Biochemist: The target is a DUF3572 domain-containing protein from Alphaproteobacteria: MLRDRPARMTETEAETLAVRALAFIAGEPEELGQFLALTGIGPESIRAAAGEPAFLVGVLEYMLSNEPLLIAFAAREAIRPTMIAAARHVLDATLPFEG

The starting nanobody is: QVQLVESGGALVQPGGSLRLSCAASGFAFRLFYMRWYRQAPGKEREWVAAITSSGSRTTYEDSVKGRFTISRDDARNTVYLQMNSLKPEDTAVYYCAAPKFIGSWRRTNDDDYYHWGQGTQVTVSS

In silico complex, binder last:
Amino acid sequence: MLRDRPARMTETEAETLAVRALAFIAGEPEELGQFLALTGIGPESIRAAAGEPAFLVGVLEYMLSNEPLLIAFAAREAIRPTMIAAARHVLDATLPFEG
Amino acid sequence: QVQLVESGGALVQPGGSLRLSCAASGFAFRLFYMRWYRQAPGKEREWVAAITSSGSRTTYEDSVKGRFTISRDDARNTVYLQMNSLKPEDTAVYYCAAPKFIGSWRRTNDDDYYHWGQGTQVTVSS
């Protein structure tokens, strides 16, 4: 089968990256505190929420809106920041559209 | 503290138009999915429309599809509902709703799941 576009990030790869982004935030007390304050999620709910694609989209959106955090995470993962935006796009496109 | 303040409700004739606004504060509005609900006298509150945090996807209850448009302005922390071709059955108190935490795309009728505004009355009558 011929493809006229380069391979793109899979849903599984995007979920994995989003979970790593969450772990990066949670591993830094000041970053975690700010994340909880701005997003409303309680610390006791984070592990269960990490299994939800809609929450993971929110984690990536949060990171993309926080440039210092975004750059630090991208450096840790040895990826370009554009890969984080790609992951958000992939996950957002796959969300259940229930309304 | 989270606040949602609806405005724009009025009395209009059938076939008329209204634009509702919901001004939000006390949370990172750009990260939250937003919804409109409505409640007619003697009925349960029902979902009307939803918009993703990015604005890339919108959904509507079947009876309003094609007539109502939800939109958002993140710079003003405001969500809108443009209502065209209004019918008497659209008469209701309209509420905007924000889930209590990010990433909640799933619709629910559980009042405790959302922060609610005070509502704005829309009346469609000749």

Numbering each chain sequentially, how does the nanobody sit?

Structural biologist: The structures and binding changes here all come from computation, with nothing measured at the bench. CDR1 lies against target L38, T39, E61 and Y62. In CDR3, I102 nestles among target F35, T39, F55 and G58, while CDR2 meets target D92 and the tail running from L95 to G99.

Biochemist: With that design as the template, what does Y33K/R106Y do?

Structural biologist: Predicted affinity falls. In the template, CDR1's Y33 rests on target L95, and CDR3's R106 only grazes target E98. The mutant cannot be placed reliably. Lysine may suit that leucine poorly, but either change could be responsible.

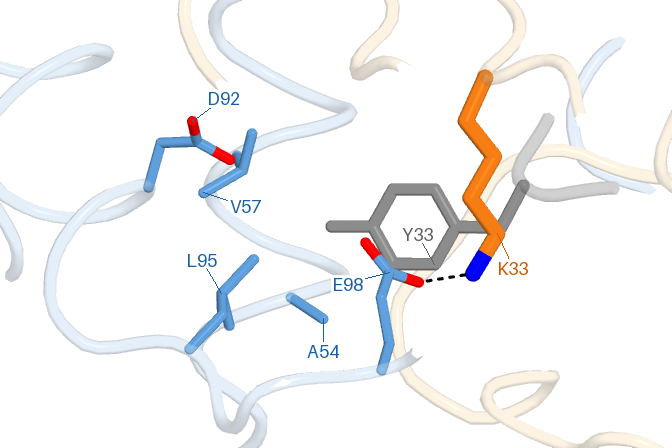
Y33K beside target D92, L95 and E98, with the old side chain gray, the new one orange and target residues blue. These views use one predicted model apiece and draw its polar contacts as dashes; a bond that most other predictions lack is treated as absent in the text.

Biochemist: What about S53R/G103L?

Structural biologist: The predicted effect is negative. S53 in CDR2 brushes target E61, and G103 in CDR3 brushes target A54 and F55. Larger side chains might crowd these spots, though the mutant has no dependable pose to show it.

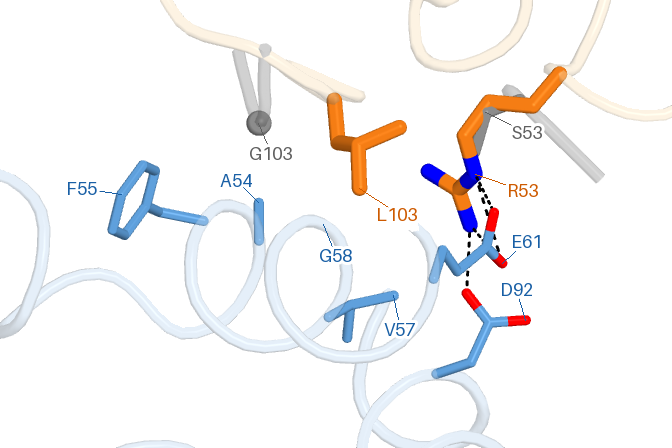
S53R/G103L near target A54, F55 and E61.

Biochemist: And R30N/L31Y, in CDR1?

Structural biologist: Predicted affinity decreases. Binder L31 sits against target E61 and Y62, while R30 just reaches target S65. The mutant's placement is uncertain; perhaps tyrosine fits that helical surface less well than leucine.

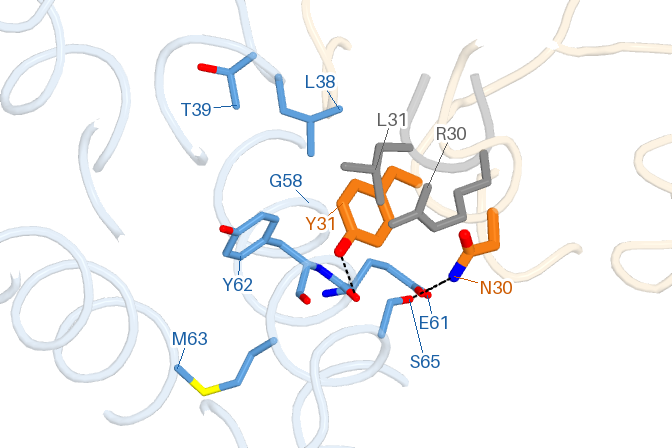
R30N/L31Y with target E61, Y62 and S65.

Biochemist: How does R30G/L31F compare with the template?

Structural biologist: Predicted affinity falls sharply, again without a trustworthy pose. Both mutants put a ring where leucine met target E61 and Y62, suggesting a shape mismatch. Both also remove binder R30, however, and glycine could loosen the loop.

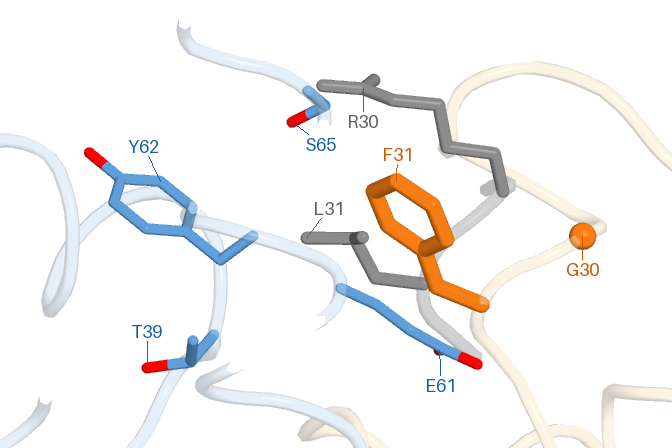
R30G/L31F with target T39, E61, Y62 and S65.

Biochemist: What happens with Y33R alone?

Structural biologist: Its predicted effect is negative. The ring that lay on target L95 is gone, and no clear binding arrangement emerges. Together with the lysine mutant, this suggests that a positive charge is unwelcome beside that nonpolar patch.

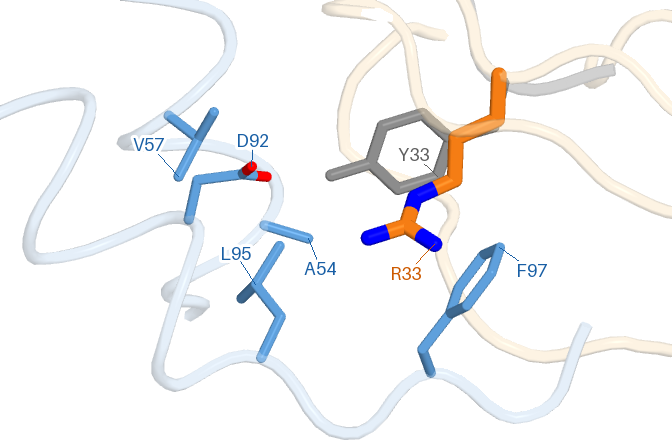
Y33R near target D92, L95 and F97.

Biochemist: And T58V, in CDR2?

Structural biologist: Predicted affinity is essentially unchanged, so the template stays. Threonine and the similarly sized valine both merely skim target F97. A backbone hydrogen bond appears between binder A28 and target L38, without evident benefit.

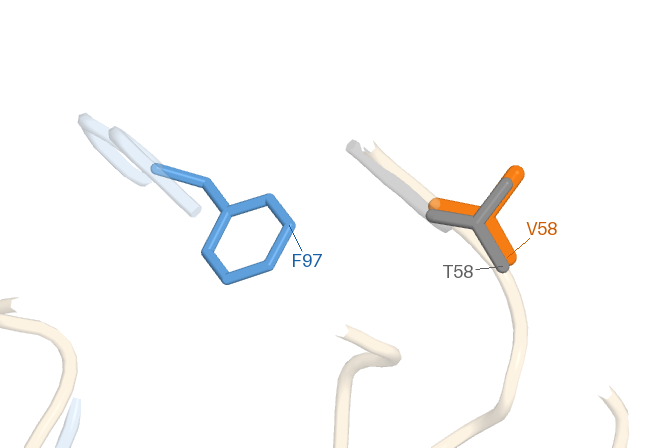
T58V beside target F97.

Biochemist: What does S104Q/W105Y do in CDR3?

Structural biologist: Predicted affinity rises, and this mutant becomes the template. W105 made only glancing contact with target A54 and the tail, whereas Y105 settles against target A54 and L95. Neither residue at binder position 104 holds a steady contact. A better fit for the smaller ring is plausible, but the changes are not tested separately.

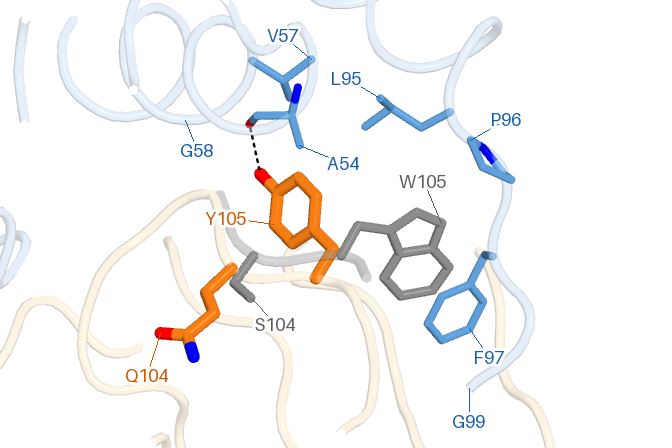
S104Q/W105Y with target A54, L95, P96 and F97.

Biochemist: How about A28T/Y113L?

Structural biologist: That pair decreases predicted affinity. In this template, CDR1's A28 presses on target L38, and their backbones share a hydrogen bond. T28 only brushes target L38 and S65, and binder F101 loses target I41. Branched threonine may hinder a close approach. CDR3 position 113 has no steady contact either way, but could matter indirectly.

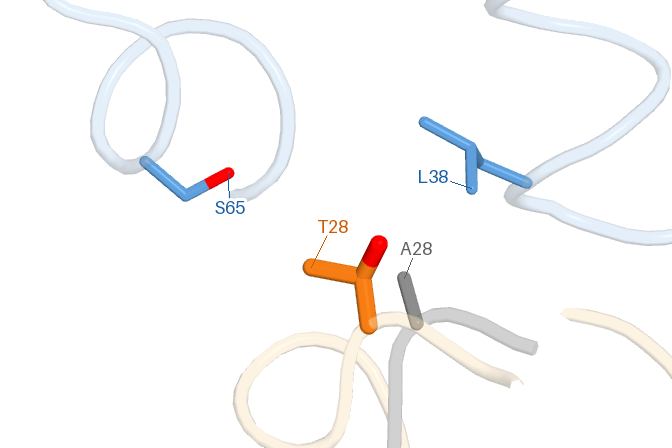
A28T near target L38 and S65.

Biochemist: And L31R/F32I, in CDR1?

Structural biologist: The predicted effect is negative. R31 keeps leucine's contact with target E61 but trades Y62 for S65. F32 lay against target T39, whereas I32 only grazes E61. CDR2 gains contacts with target R88, D92 and A93, but binder A50 loses target G99, F101 loses target I41, and I102 loses its backbone hydrogen bond to target T39. The nanobody seems to shift on its site.

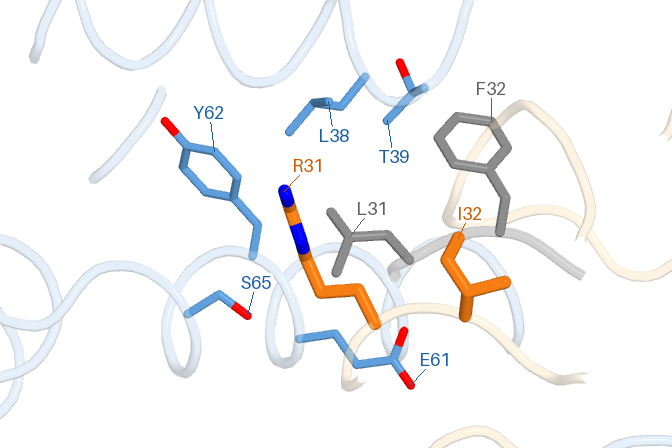
L31R/F32I with target T39, E61, Y62 and S65.

Biochemist: What comes of A28P?

Structural biologist: A large fall in predicted affinity. Proline still touches target L38, but alanine's backbone hydrogen bond is absent, as with threonine. Proline lacks an amide hydrogen and restricts the backbone, either of which could account for the penalty.

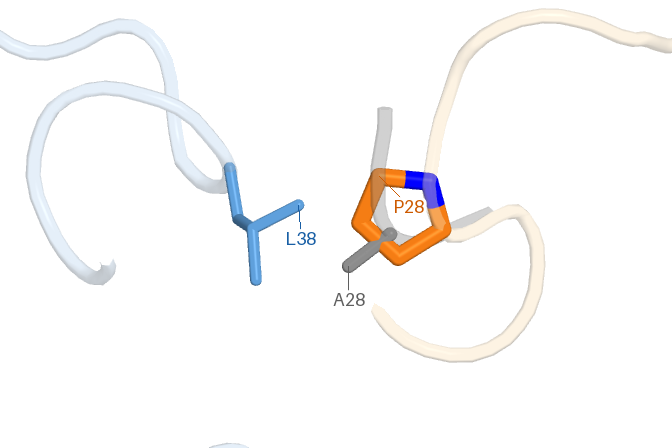
A28P beside target L38.

Biochemist: And F32A?

Structural biologist: Predicted affinity decreases steeply. Alanine removes the CDR1 ring that covered target T39, and the mutant has no reliable pose. This single change suggests that phenylalanine's bulk supports the interface, the loop's shape, or both.

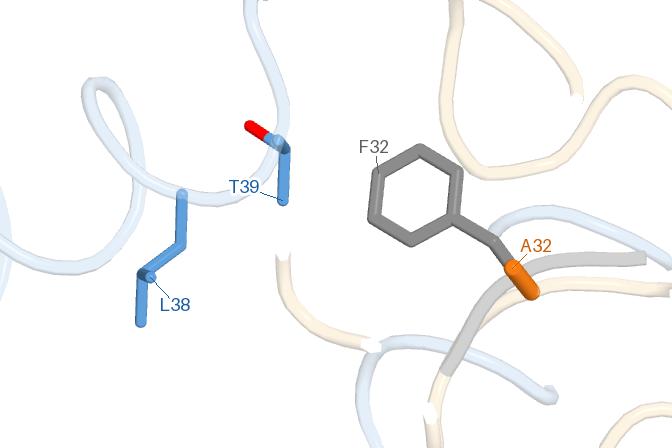
F32A near target L38 and T39.

Biochemist: What about R35H/R107N?

Structural biologist: Predicted affinity falls. CDR1's R35 and CDR3's R107 hydrogen-bond to the target backbone at G99 and E98, respectively. H35 has no lasting contact, and N107 keeps only the packing against G99. Binder T59 gains target E98, while A50 loses target G99. The shorter side chains probably cannot reach far enough to secure the tail.

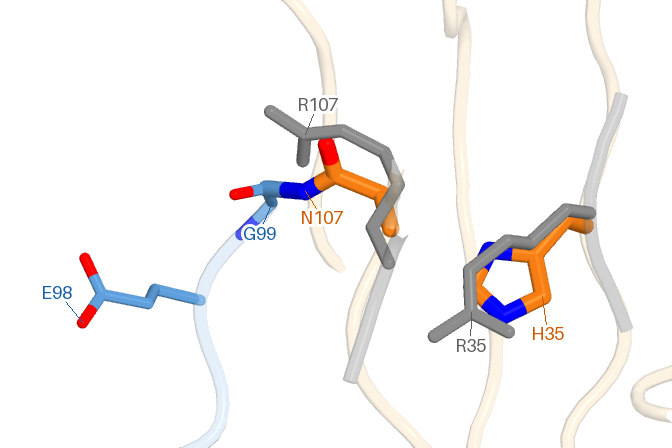
R35H/R107N with target E98 and G99.

Biochemist: How does F27I/I102Y fare?

Structural biologist: The predicted effect is strongly negative. I102 fills the largely nonpolar site at target F35, T39, F55 and G58, bonding backbone to backbone with T39. CDR1's F27 hardly touches target L38. Tyrosine may be too large for that site, but the mutant cannot be positioned with confidence, and F27I could also disturb its loop.

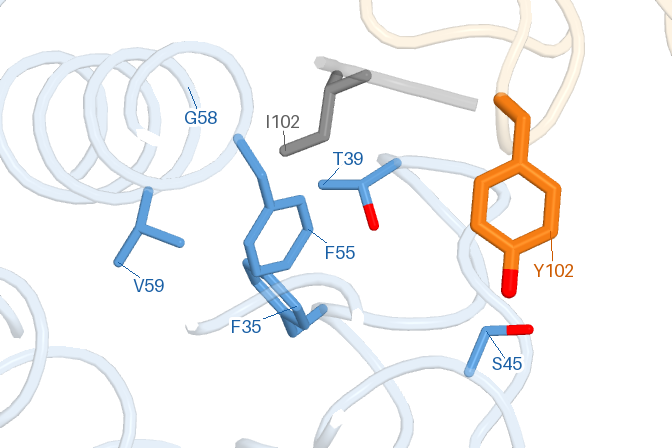
I102Y laid onto the template's pose, among target F35, T39, F55 and G58.

Biochemist: And Y33I/M34L, in CDR1?

Structural biologist: Predicted affinity increases, so both changes join the template. Y33 by now rests on target F97, and I33 keeps that contact, staying uncharged where lysine and arginine did not. Binder position 34 has no steady target contact before or after. Elsewhere, binder Y105 gains a hydrogen bond to target D92, and T59 meets target E98 and bonds to the G99 backbone. The pair may let neighbouring residues settle closer.

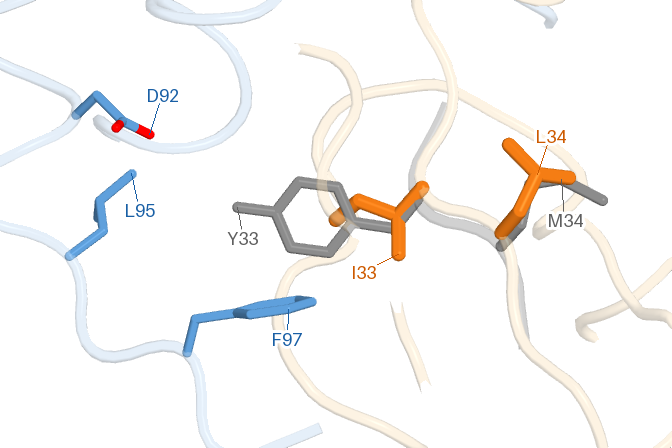
Y33I/M34L with target D92, L95 and F97.

Biochemist: What does F101R do in CDR3?

Structural biologist: Its predicted effect is positive, and it is carried into the template. Arginine lies along target G40 and I41 as phenylalanine did, and adds a salt bridge to target E52. Binder R107 also gains a backbone hydrogen bond with target G99. Pairing charges while preserving the packing probably explains the gain.

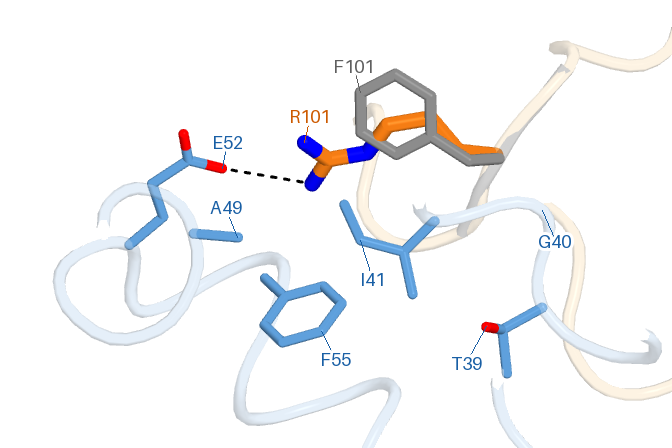
F101R near target G40, I41 and E52.

Biochemist: And F32N/T52K?

Structural biologist: Predicted affinity falls a long way. N32 abandons phenylalanine's contact with target T39. In CDR2, K52 keeps threonine's contact with target F97 and forms a salt bridge to target D92, but binder R57 loses its own bridge and hydrogen bond there. Binder A50 also loses target F97, although A28 and R107 gain bonds to the target backbone. Given F32A, losing the ring is a likely cause, and lysine may simply displace R57.

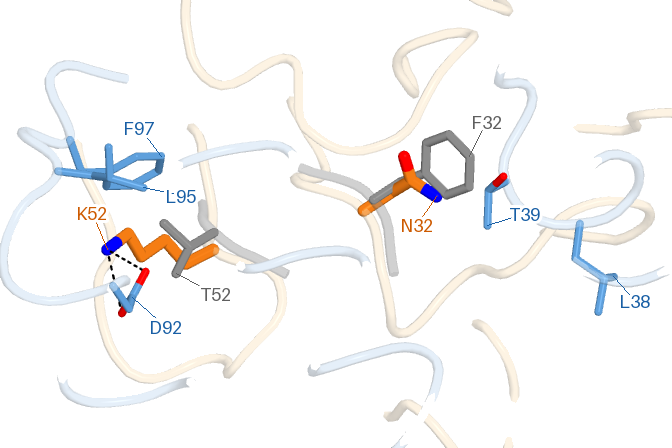
F32N/T52K with target T39, D92 and F97.

Biochemist: Which design comes out best overall?

Structural biologist: The one carrying Y33I/M34L/F101R/S104Q/W105Y. Its predicted affinity is far above the starting design's, and its interface is modelled with confidence. Its sequence is: QVQLVESGGALVQPGGSLRLSCAASGFAFRLFILRWYRQAPGKEREWVAAITSSGSRTTYEDSVKGRFTISRDDARNTVYLQMNSLKPEDTAVYYCAAPKRIGQYRRTNDDDYYHWGQGTQVTVSS

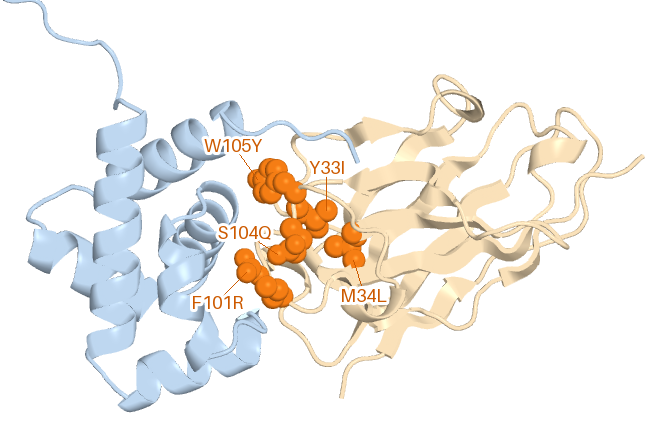
The final complex, with the target pale blue, the binder pale orange and side chains that differ from the start as orange spheres.

Biochemist: So what does this target want from a binder?

Structural biologist: Against the target's helices, the predictions favor closely fitting nonpolar binder residues: small A28, aliphatic L31 and I102, and aromatic F32. At binder position 101 they favor arginine, which packs while reaching target E52. Around target L95 and F97, they favor binder I33 and Y105, though each arrived with a companion change. Binder R35, R57, T59 and R107 hold the tail's backbone through hydrogen bonds, with R57 also pairing with target D92.

On the binder, the predictions argue against proline at 28, a small residue at 32 and positive charge at 33. Less certainly, since the evidence comes from paired changes, they disfavor rings at 31 and 102, bulk at 53 and 103, shortening R35 and R107, and adding a salt bridge at the expense of an existing one.